# Nanobody mutations against a stress responsive A/B barrel protein

The target is a stress responsive A/B barrel domain protein from [Eubacterium] brachy, and the sequence here may represent just one domain of it. The site takes in two helices and a neighboring loop, where small and hydrophobic residues lie among acidic ones. The binder is a 112-residue nanobody (VHH). All structures and binding effects described here are computed, not measured in a lab.

Target sequence: MLEHIVMWQMNDDLENVEIVKNLIKERVEALDGVVPDVRKIEVMKDMAETSTHDIAIFVHVEDEKALERYLRHEAHVEVSEKFIKPYTKNRVCIDFKIKPSGNRFYNQ

Starting nanobody: EVQLVESGGGLVQAGGSLRLSCVASGITLGNGALAWYRQPPGNERDWVATIHKSVLLYADSVKGRFTVSRDNAKNTLYLQMNSLEPEDTATYYCWDRKNNIWGQGTLVTVSS

The predicted pose of the binder on its target:
Amino acid sequence: MLEHIVMWQMNDDLENVEIVKNLIKERVEALDGVVPDVRKIEVMKDMAETSTHDIAIFVHVEDEKALERYLRHEAHVEVSEKFIKPYTKNRVCIDFKIKPSGNRFYNQ
Amino acid sequence: EVQLVESGGGLVQAGGSLRLSCVASGITLGNGALAWYRQPPGNERDWVATIHKSVLLYADSVKGRFTVSRDNAKNTLYLQMNSLEPEDTATYYCWDRKNNIWGQGTLVTVSS
């Protein structure tokens, strides 16, 4: 199992940053119905004041091949190019492995 | 029993239109993503369209020709297919992501 986490800061000069963040959340979370390899997509946009970044995407996939299919999918590329890149900066990304039998990140 | 049942497939001439329906029985259609996929003969199942809340997403190959919609009162997902091309020939499946269930498919054949 693989967790893919990406975070951005919003651009400084946006007229209405909350509308943009809501649009990003709606478009990204809809990708959950596009790529069967994706086990979970969630966007976090309501950050505490201590946060260094303004919006985060959490993606849970089977493996690195599933992550590649997700990232290269035409729908994901369109969302990234049209709704994320024009409005964001300072992208950071972490990808980490979770053992299937020791699924501690989703331990419920 | 819980199932999704597609209907509305058939034989149509190129340039024609069809409307596919996907009716849920034994369950209410999920409030998450609902999608149409298609499997062309001898090929893998490909994504066609998704409706998730107010967001509509389409594969580039069908954009501008196909429209996905839902009618909650009828517990039904729709796919309106216009300007059909022979390359649209496939078995069409609906998918309820939240409940993780697939329909059995409806065959669409587009002749030139």
């Amino acid at each position: 199992m693989l967790e893919h986490i990406v975070m951005w800061q919003m651009n400084d000069d946006l007229e209405n940053v909350e509308i943009v963040k809501n649009l990003i959340k709606e478009r990204v979370e809809a990708l959950d119905g596009v790529v069967p390899d994706v086990r979970k997509i969630e966007v976090m946009k309501d950050m505490a004041e201590t946060s260094t970044h303004d919006i985060a995407i959490f993606v849970h996939v089977e493996d690195e091949k599933a992550l590649e299919r997700y990232l290269r999918h035409e729908a994901h590329v369109e969302v990234s190019e049209k709704f994320i890149k024009p409005y964001t900066k300072n992208r950071v990304c972490i990808d980490f492995k979770i053992k299937p039998s020791g699924n501690r990140f989703y331990n419920q | 029993e819980v199932q999704l049942v597609e209907s509305g497939g058939g034989l149509v001439q190129a340039g024609g239109s069809l409307r596919l329906s996907c009716v849920a029985s034994g369950i209410t259609l999920g409030n998450g993503a609902l999608a149409w996929y298609r499997q062309p003969p001898g090929n893998e199942r490909d994504w066609v369209a998704t409706i998730h809340k107010s967001v509509l997403l389409y594969a580039d190959s069908v954009k501008g020709r196909f429209t996905v919609s839902r009618d909650n009162a009828k517990n039904t997902l729709y796919l309106q297919m216009n300007s059909l091309e022979p390359e649209d020939t496939a078995t069409y499946y609906c998918w309820d992501r939240k409940n993780n269930i697939w329909g059995q498919g409806t065959l669409v054949t587009v002749s030139s």

Numbering runs sequentially along each chain, without an antibody numbering scheme.

At the start, the nanobody's CDR2 lies along the target's E26–L31 helix and the following loop, using T50, H52, V55 and L57. CDR3 residues W95 and R97 meet the target between D32 and R39. The framework takes part too: Y37 hydrogen-bonds to the target's V34 backbone, W47 rests against target V34, H73 and A75, and K63 forms a salt bridge with target E78.

Each variant is built on and compared with the template, meaning the best design so far. Mutations are always in the nanobody.

## Variant 1: H52R and R97P

H52 in CDR2 rests against the target's A30. R97 in CDR3 forms a salt bridge with target D32 and hydrogen-bonds to the backbone of D32 and R39. With arginine at 52 and proline at 97, predicted affinity is much lower.

No reliable binding pose emerges. Proline cannot supply arginine's charge or hydrogen bonds, and a long arginine may fit poorly beside A30, but either mutation could be responsible.

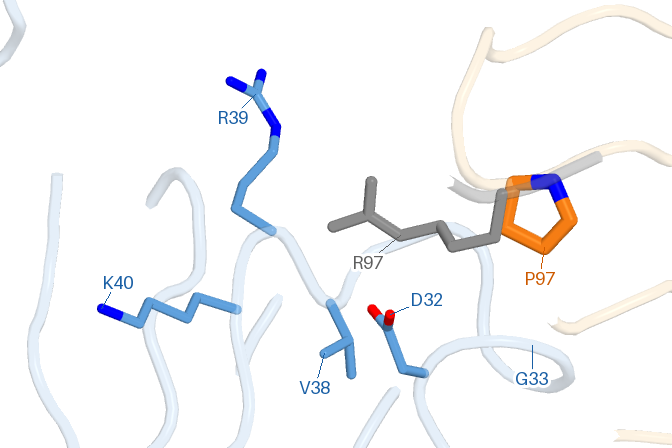
R97P near target D32, G33, V38, R39 and K40, with the old side chain in gray, the new one in orange and target residues in blue. Dashes in these pictures mark polar contacts in a single prediction; a bond that most other predictions lack is treated as absent in the text.

## Variant 2: V55L and R97G

V55 in CDR2 sits against E26, R27 and A30 on the target helix. It grows to leucine, while R97, the partner of target D32, becomes glycine. The variant is far inferior by the score.

The complex cannot be modelled with confidence. Glycine removes the arginine side chain and loosens the backbone, which is a plausible cause, though leucine's extra bulk may also matter.

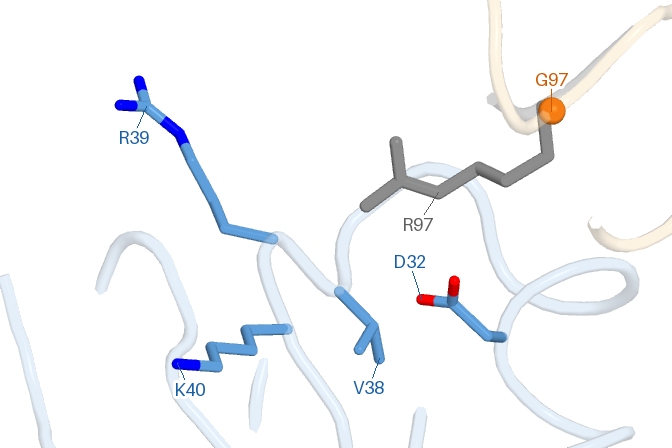
R97G with target D32, V38, R39 and K40, the variant laid onto the earlier design's pose.

## Variant 3: L57M

L57 in CDR2 contacts the target's A30. Swapping it for the unbranched methionine lowers predicted affinity.

M57 keeps A30 and also reaches L31, so the contacts alone don't explain the drop. Perhaps holding such a flexible side chain in place costs more than the added contact returns.

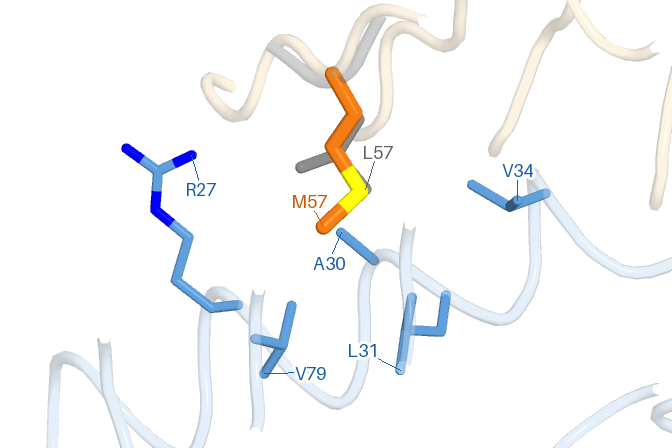
L57M among target R27, A30, L31, V34 and V79.

## Variant 4: V55M and R97G

Methionine replaces V55, which touches target E26, R27 and A30, and glycine replaces R97, which bonds to target D32 and R39. By the score, this pair is greatly inferior.

Again the pose is uncertain. R97G is shared with variant 2, making it a suspect, but both variants also enlarge residue 55, so the effects cannot be separated.

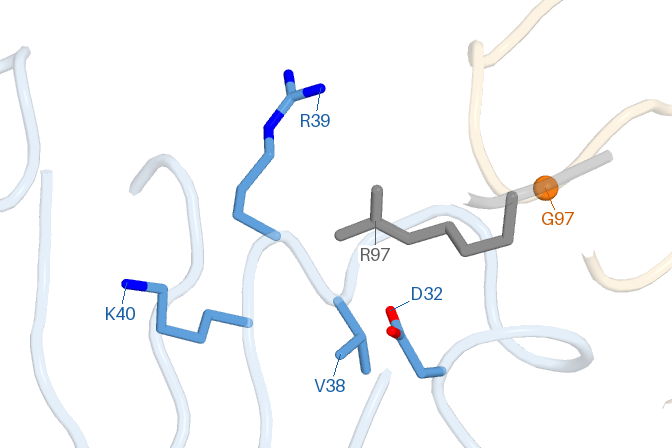
R97G beside target D32, V38, R39 and K40.

## Variant 5: A35L and T50Q

A35 in CDR1 only grazes the target's G33. T50 in CDR2 hydrogen-bonds to the G33 backbone and lies against G33 and V34. Changing them to leucine and glutamine gives a much lower predicted affinity.

There is no dependable pose to inspect. Glycine lets a partner come very close to the target backbone, so larger side chains facing G33 could hold the surfaces apart. The share due to each mutation is unknown.

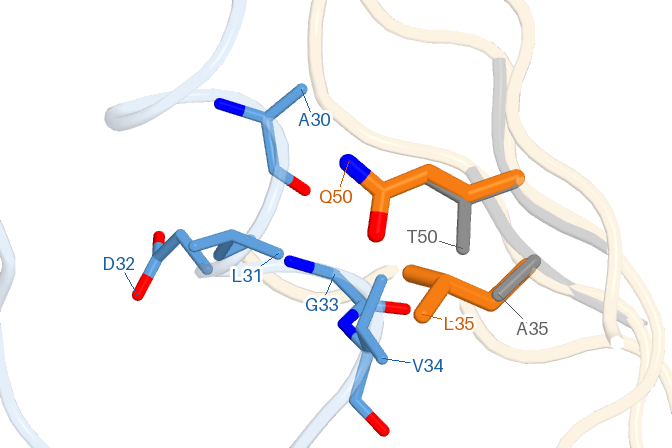
T50Q and A35L with target A30, L31, D32, G33 and V34, the variant laid onto the earlier design's pose.

## Variant 6: L56A and A59E

These CDR2 residues are peripheral: L56 brushes the target's R27, and A59 brushes its E74. Alanine at 56 with glutamate at 59 is far inferior by the score.

The prediction settles on no convincing complex. E59 would add negative charge near target E74, which already has the nanobody's D60 close by, so repulsion is a reasonable guess. Trimming L56 might also unsettle CDR2.

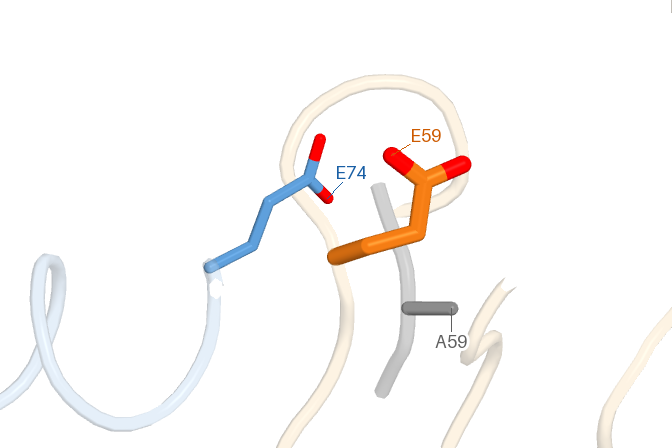
A59E next to target E74.

## Variant 7: V55N

V55, lying against target E26, R27 and A30, becomes the polar asparagine with no other change. Predicted affinity falls sharply.

N55 makes no lasting contact with the target, and H52 and L57 both lose A30. New contacts appear elsewhere, including a salt bridge from nanobody E44 to target R72, suggesting a shifted pose. Valine probably holds CDR2 on the helix by covering A30 and the nonpolar stems of E26 and R27.

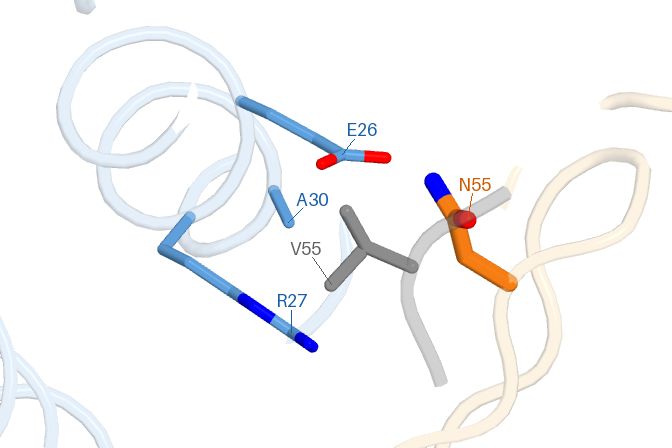
V55N with target E26, R27 and A30.

## Variant 8: L57F and R97K

L57, which touches target A30, becomes phenylalanine. R97, with its salt bridge to target D32 and bonds to the D32 and R39 backbone, becomes lysine. The result is superior by the score, and both mutations enter the template.

F57 spans target A30, L31, V34 and A75, a hydrophobic patch between the helices that should suit a broad ring. K97 retains only the hydrogen bond to the D32 backbone. Nanobody A33 now meets target G33, and H52 gains contacts with D32 and G33, while Y37 loses V34 and P36 and W47 loses A75. The ring is an appealing explanation, but this pair alone cannot assign the credit.

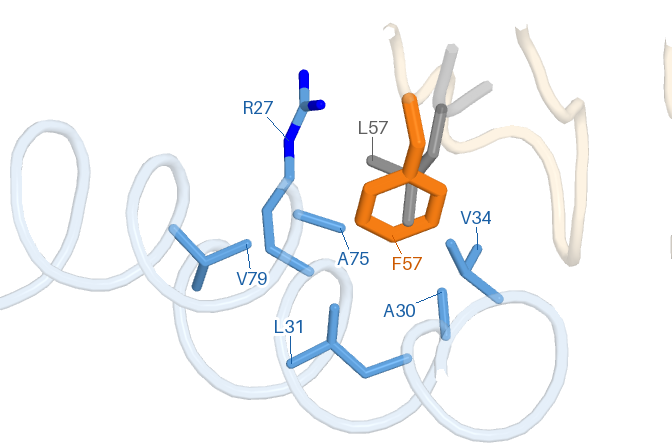
L57F amid target R27, A30, L31, V34, A75 and V79.

## Variant 9: V55D

Aspartate takes the place of V55, the contact for target E26, R27 and A30. This variant's predicted affinity is far lower than the template's.

No trustworthy pose results. Although target R27 might seem to invite an acid, E26 is there too, and burying a charge against A30 is costly. As with asparagine, losing a nonpolar side chain is the likely problem.

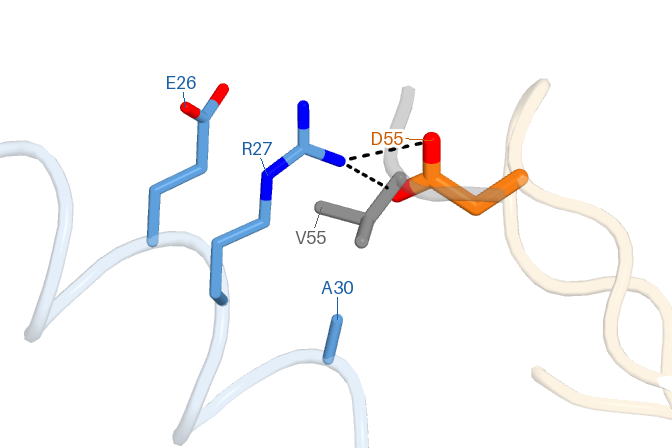
V55D facing target E26, R27 and A30.

## Variant 10: T50N

In the current template, T50 lies against the target's V34. Asparagine here is inferior by the score, by a wide margin.

N50 keeps V34 and adds a hydrogen bond to the G33 backbone, and K97 gains a salt bridge with target D32. However, H52 loses its hydrogen bond to D32 and its contact with G33. The larger amide may disturb the fit around this loop more than the new bonds can repay.

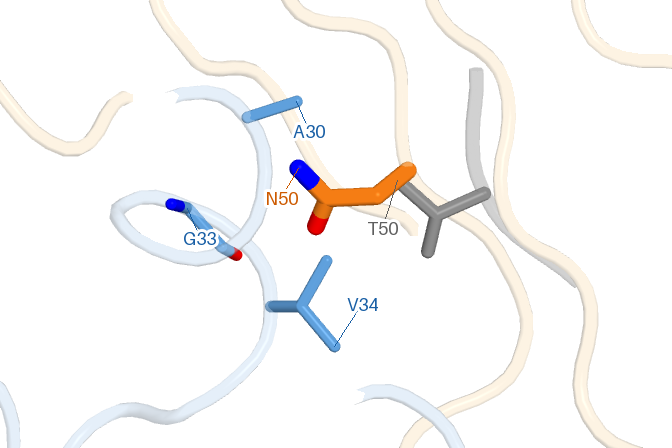
T50N near target A30, G33 and V34.

## Variant 11: A33T

The nanobody's A33, in CDR1, sits directly against the target's G33. With threonine in its place, predicted affinity drops steeply.

The binding mode becomes uncertain. A methyl group against a glycine probably leaves little spare room, and threonine branches right next to the backbone.

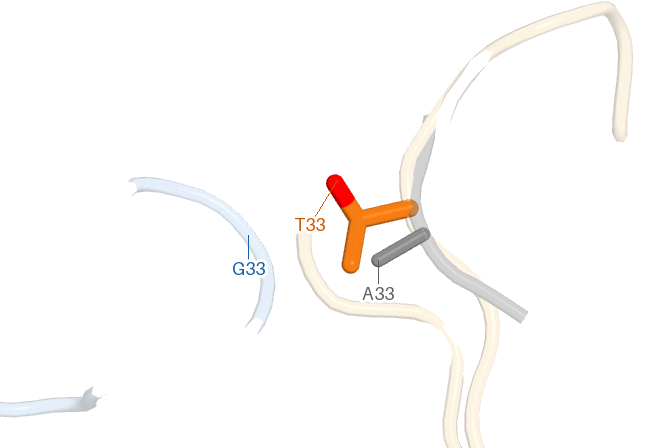
A33T opposite target G33.

## Variant 12: T50S

T50, in contact with target V34, becomes serine, keeping its hydroxyl and shedding a methyl group. Predicted affinity is higher, so S50 joins F57 and K97 in the template.

S50 still touches V34. W47 regains target A75, and H52 now hydrogen-bonds to the D32 backbone, replacing its earlier bond to that residue. H52 also loses G33, and K97 loses its D32 backbone bond. Since serine helps, asparagine hurts and the glutamine variant also fared badly, position 50 seems short of space.

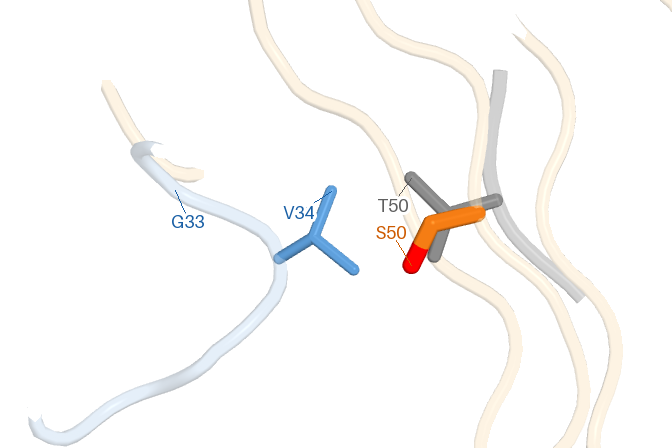
T50S beside target G33 and V34.

## Variant 13: L56T

L56 makes only marginal contact with the target's R27. The smaller, more polar threonine is inferior by the score.

T56 has no consistent target contact, but so small a loss hardly explains the result. Leucine may help shape CDR2 between V55 and F57, which would also fit the L56A variant.

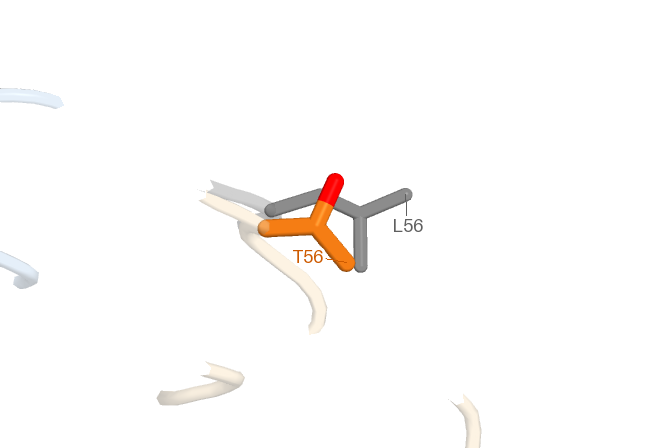
L56T, with no target residue close enough to be drawn.

## Variant 14: Y58P

Y58 in CDR2 just skims the target's E78. Putting proline here yields a much lower predicted affinity.

The model finds no secure pose. Proline lacks a backbone NH and restricts backbone angles, so it may distort the strand that presents F57. Damage to the nanobody's own structure seems likelier than any effect of losing E78.

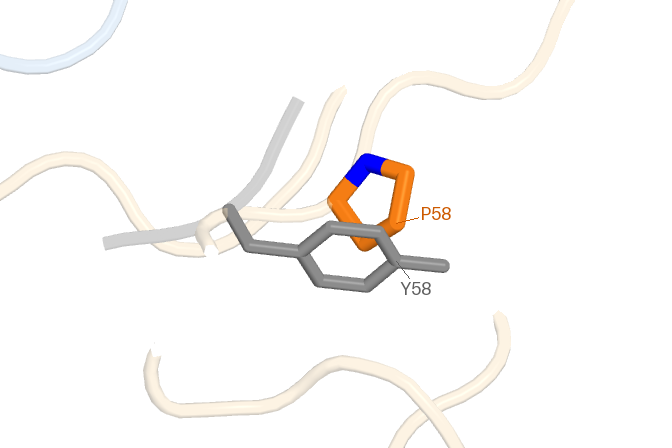
Y58P, with no target residue near enough to show.

## Variant 15: F57V

F57 covers target A30, L31, V34 and A75. By the score, valine at this position is far inferior.

The docking is no longer well defined. Valine is hydrophobic but probably too short to bridge the two target helices.

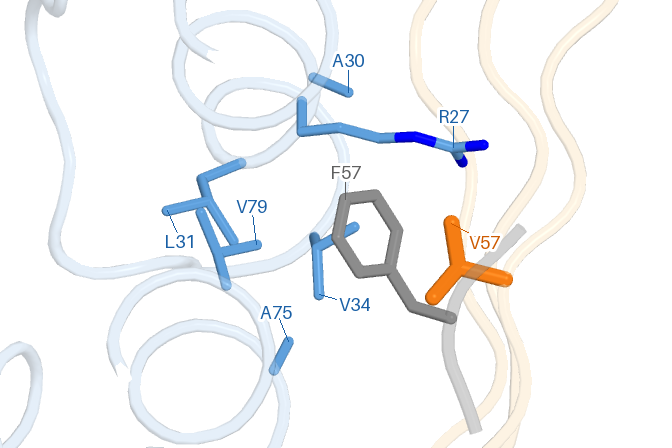
F57V with target R27, A30, L31, V34, A75 and V79.

## Variant 16: L56T and F57L

Threonine replaces L56, at the fringe of target R27, and leucine returns in place of F57, which spans target A30, L31, V34 and A75. Together they lower predicted affinity greatly.

T56 still grazes R27, and L57 keeps A30, L31 and V34 but misses A75. A33 leaves target G33, H52 trades its bonds to the A30 and D32 backbone for one to E29, and Y37 returns to V34 and P36. The nanobody appears to shift. L56T is unfavorable alone, so the loss cannot all be assigned to F57L.

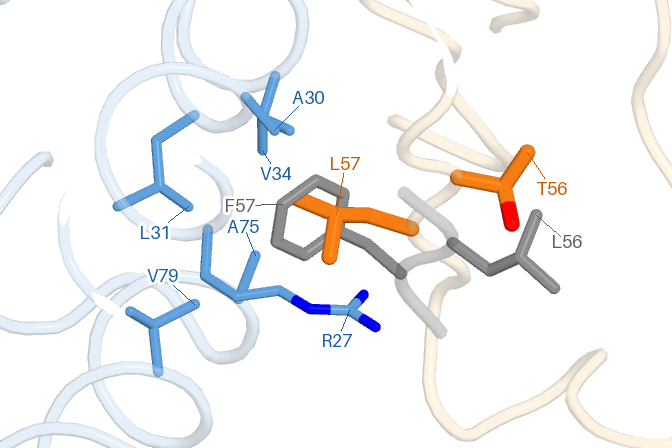
F57L and L56T, with target R27, A30, L31, V34, A75 and V79.

## Variant 17: F57L

Leucine alone replaces the F57 ring that lies across target A30, L31, V34 and A75. The variant proves far inferior by the score.

No clear pose is predicted. This isolates position 57: with S50 and K97 present, the ring matters a great deal, which supports the idea that it drove the gain in variant 8.

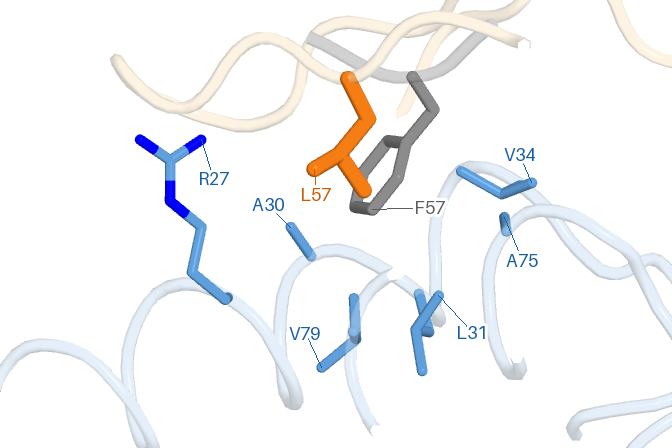
F57L alongside target R27, A30, L31, V34, A75 and V79.

## Variant 18: A35S

A35 in CDR1 has no persistent target contact in the current template. Serine adds a hydroxyl there. Predicted affinity is much higher, and S35 is carried into the template.

S35 itself only brushes target G33 and V34. Around it, W95 gains target P36, K97 hydrogen-bonds to the P36 backbone, and W47 exchanges V34 for E74. Serine's own contacts don't account for so large a gain. A small polar group may help seat neighboring residues against the loop without the crowding that leucine might cause.

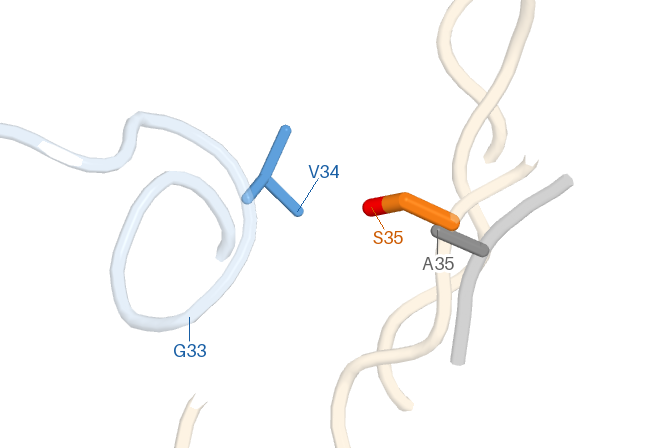
A35S near target G33 and V34.

## Variant 19: F57L

With S35 in place, F57 contacts target V79 as well as A30, L31, V34 and A75. Changing it to leucine in this setting leaves predicted affinity far lower.

L57 makes only glancing contact with L31, V34 and V79, and H52 loses its hold on target D32. W47 regains V34 and K97 bonds to the D32 backbone, but these evidently do not compensate. Leucine again seems too small for the patch.

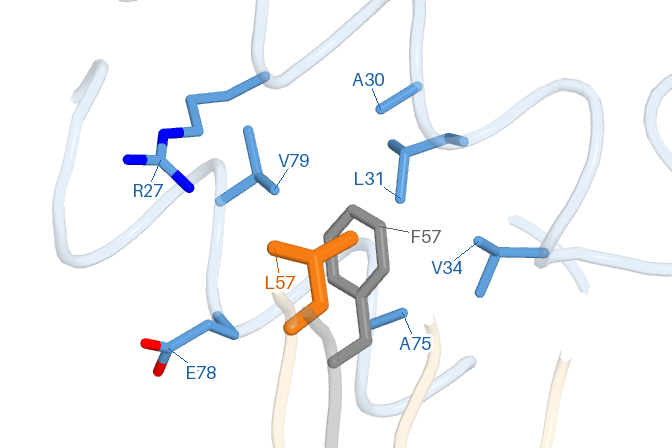
F57L among target R27, A30, L31, V34, A75, E78 and V79.

## The overall best design

Variant 18 is the best design, carrying A35S, T50S, L57F and R97K. It is far superior to the starting nanobody by the score, and its interface is predicted with confidence.

Final sequence: EVQLVESGGGLVQAGGSLRLSCVASGITLGNGALSWYRQPPGNERDWVASIHKSVLFYADSVKGRFTVSRDNAKNTLYLQMNSLEPEDTATYYCWDKKNNIWGQGTLVTVSS

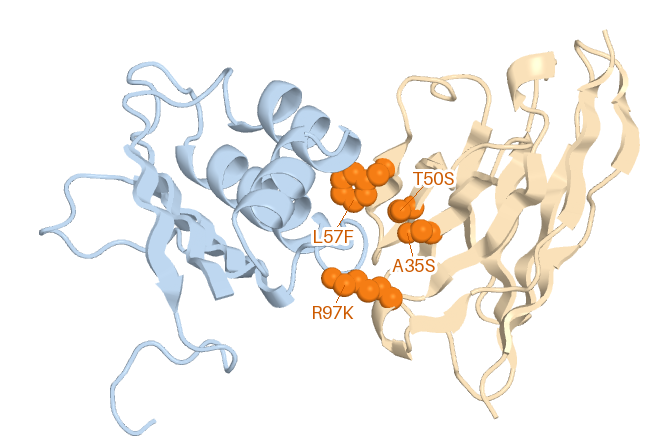
The whole final complex, with the target in pale blue, the nanobody in pale orange and side chains that differ from the start as orange spheres.

## What this target wants from a binder

The predictions favor a broad aromatic side chain at nanobody position 57, covering target A30, L31, V34, A75 and V79, and a compact nonpolar valine at 55, against E26, R27 and A30. Facing target G33 and V34, they favor small residues: alanine at 33 and serine at both 35 and 50.

In the final model, H52 hydrogen-bonds to the target backbone at A30 and D32, and K97 does so at V35, P36 and V38. Hydrogen-bond donors look suitable at both positions, though neither was mutated alone. W95 rests on target P36, W47 lies against H73, E74 and A75, D60 makes a backbone hydrogen bond to E74, and K63 pairs with E78. These last positions were never varied.

The predictions argue against aliphatic or flexible residues at 57, asparagine or aspartate at 55, added bulk opposite G33, threonine in place of L56, and proline at 58. Glycine or proline at 97 and extra negative charge near target E74 also look risky, although that evidence comes only from paired mutations.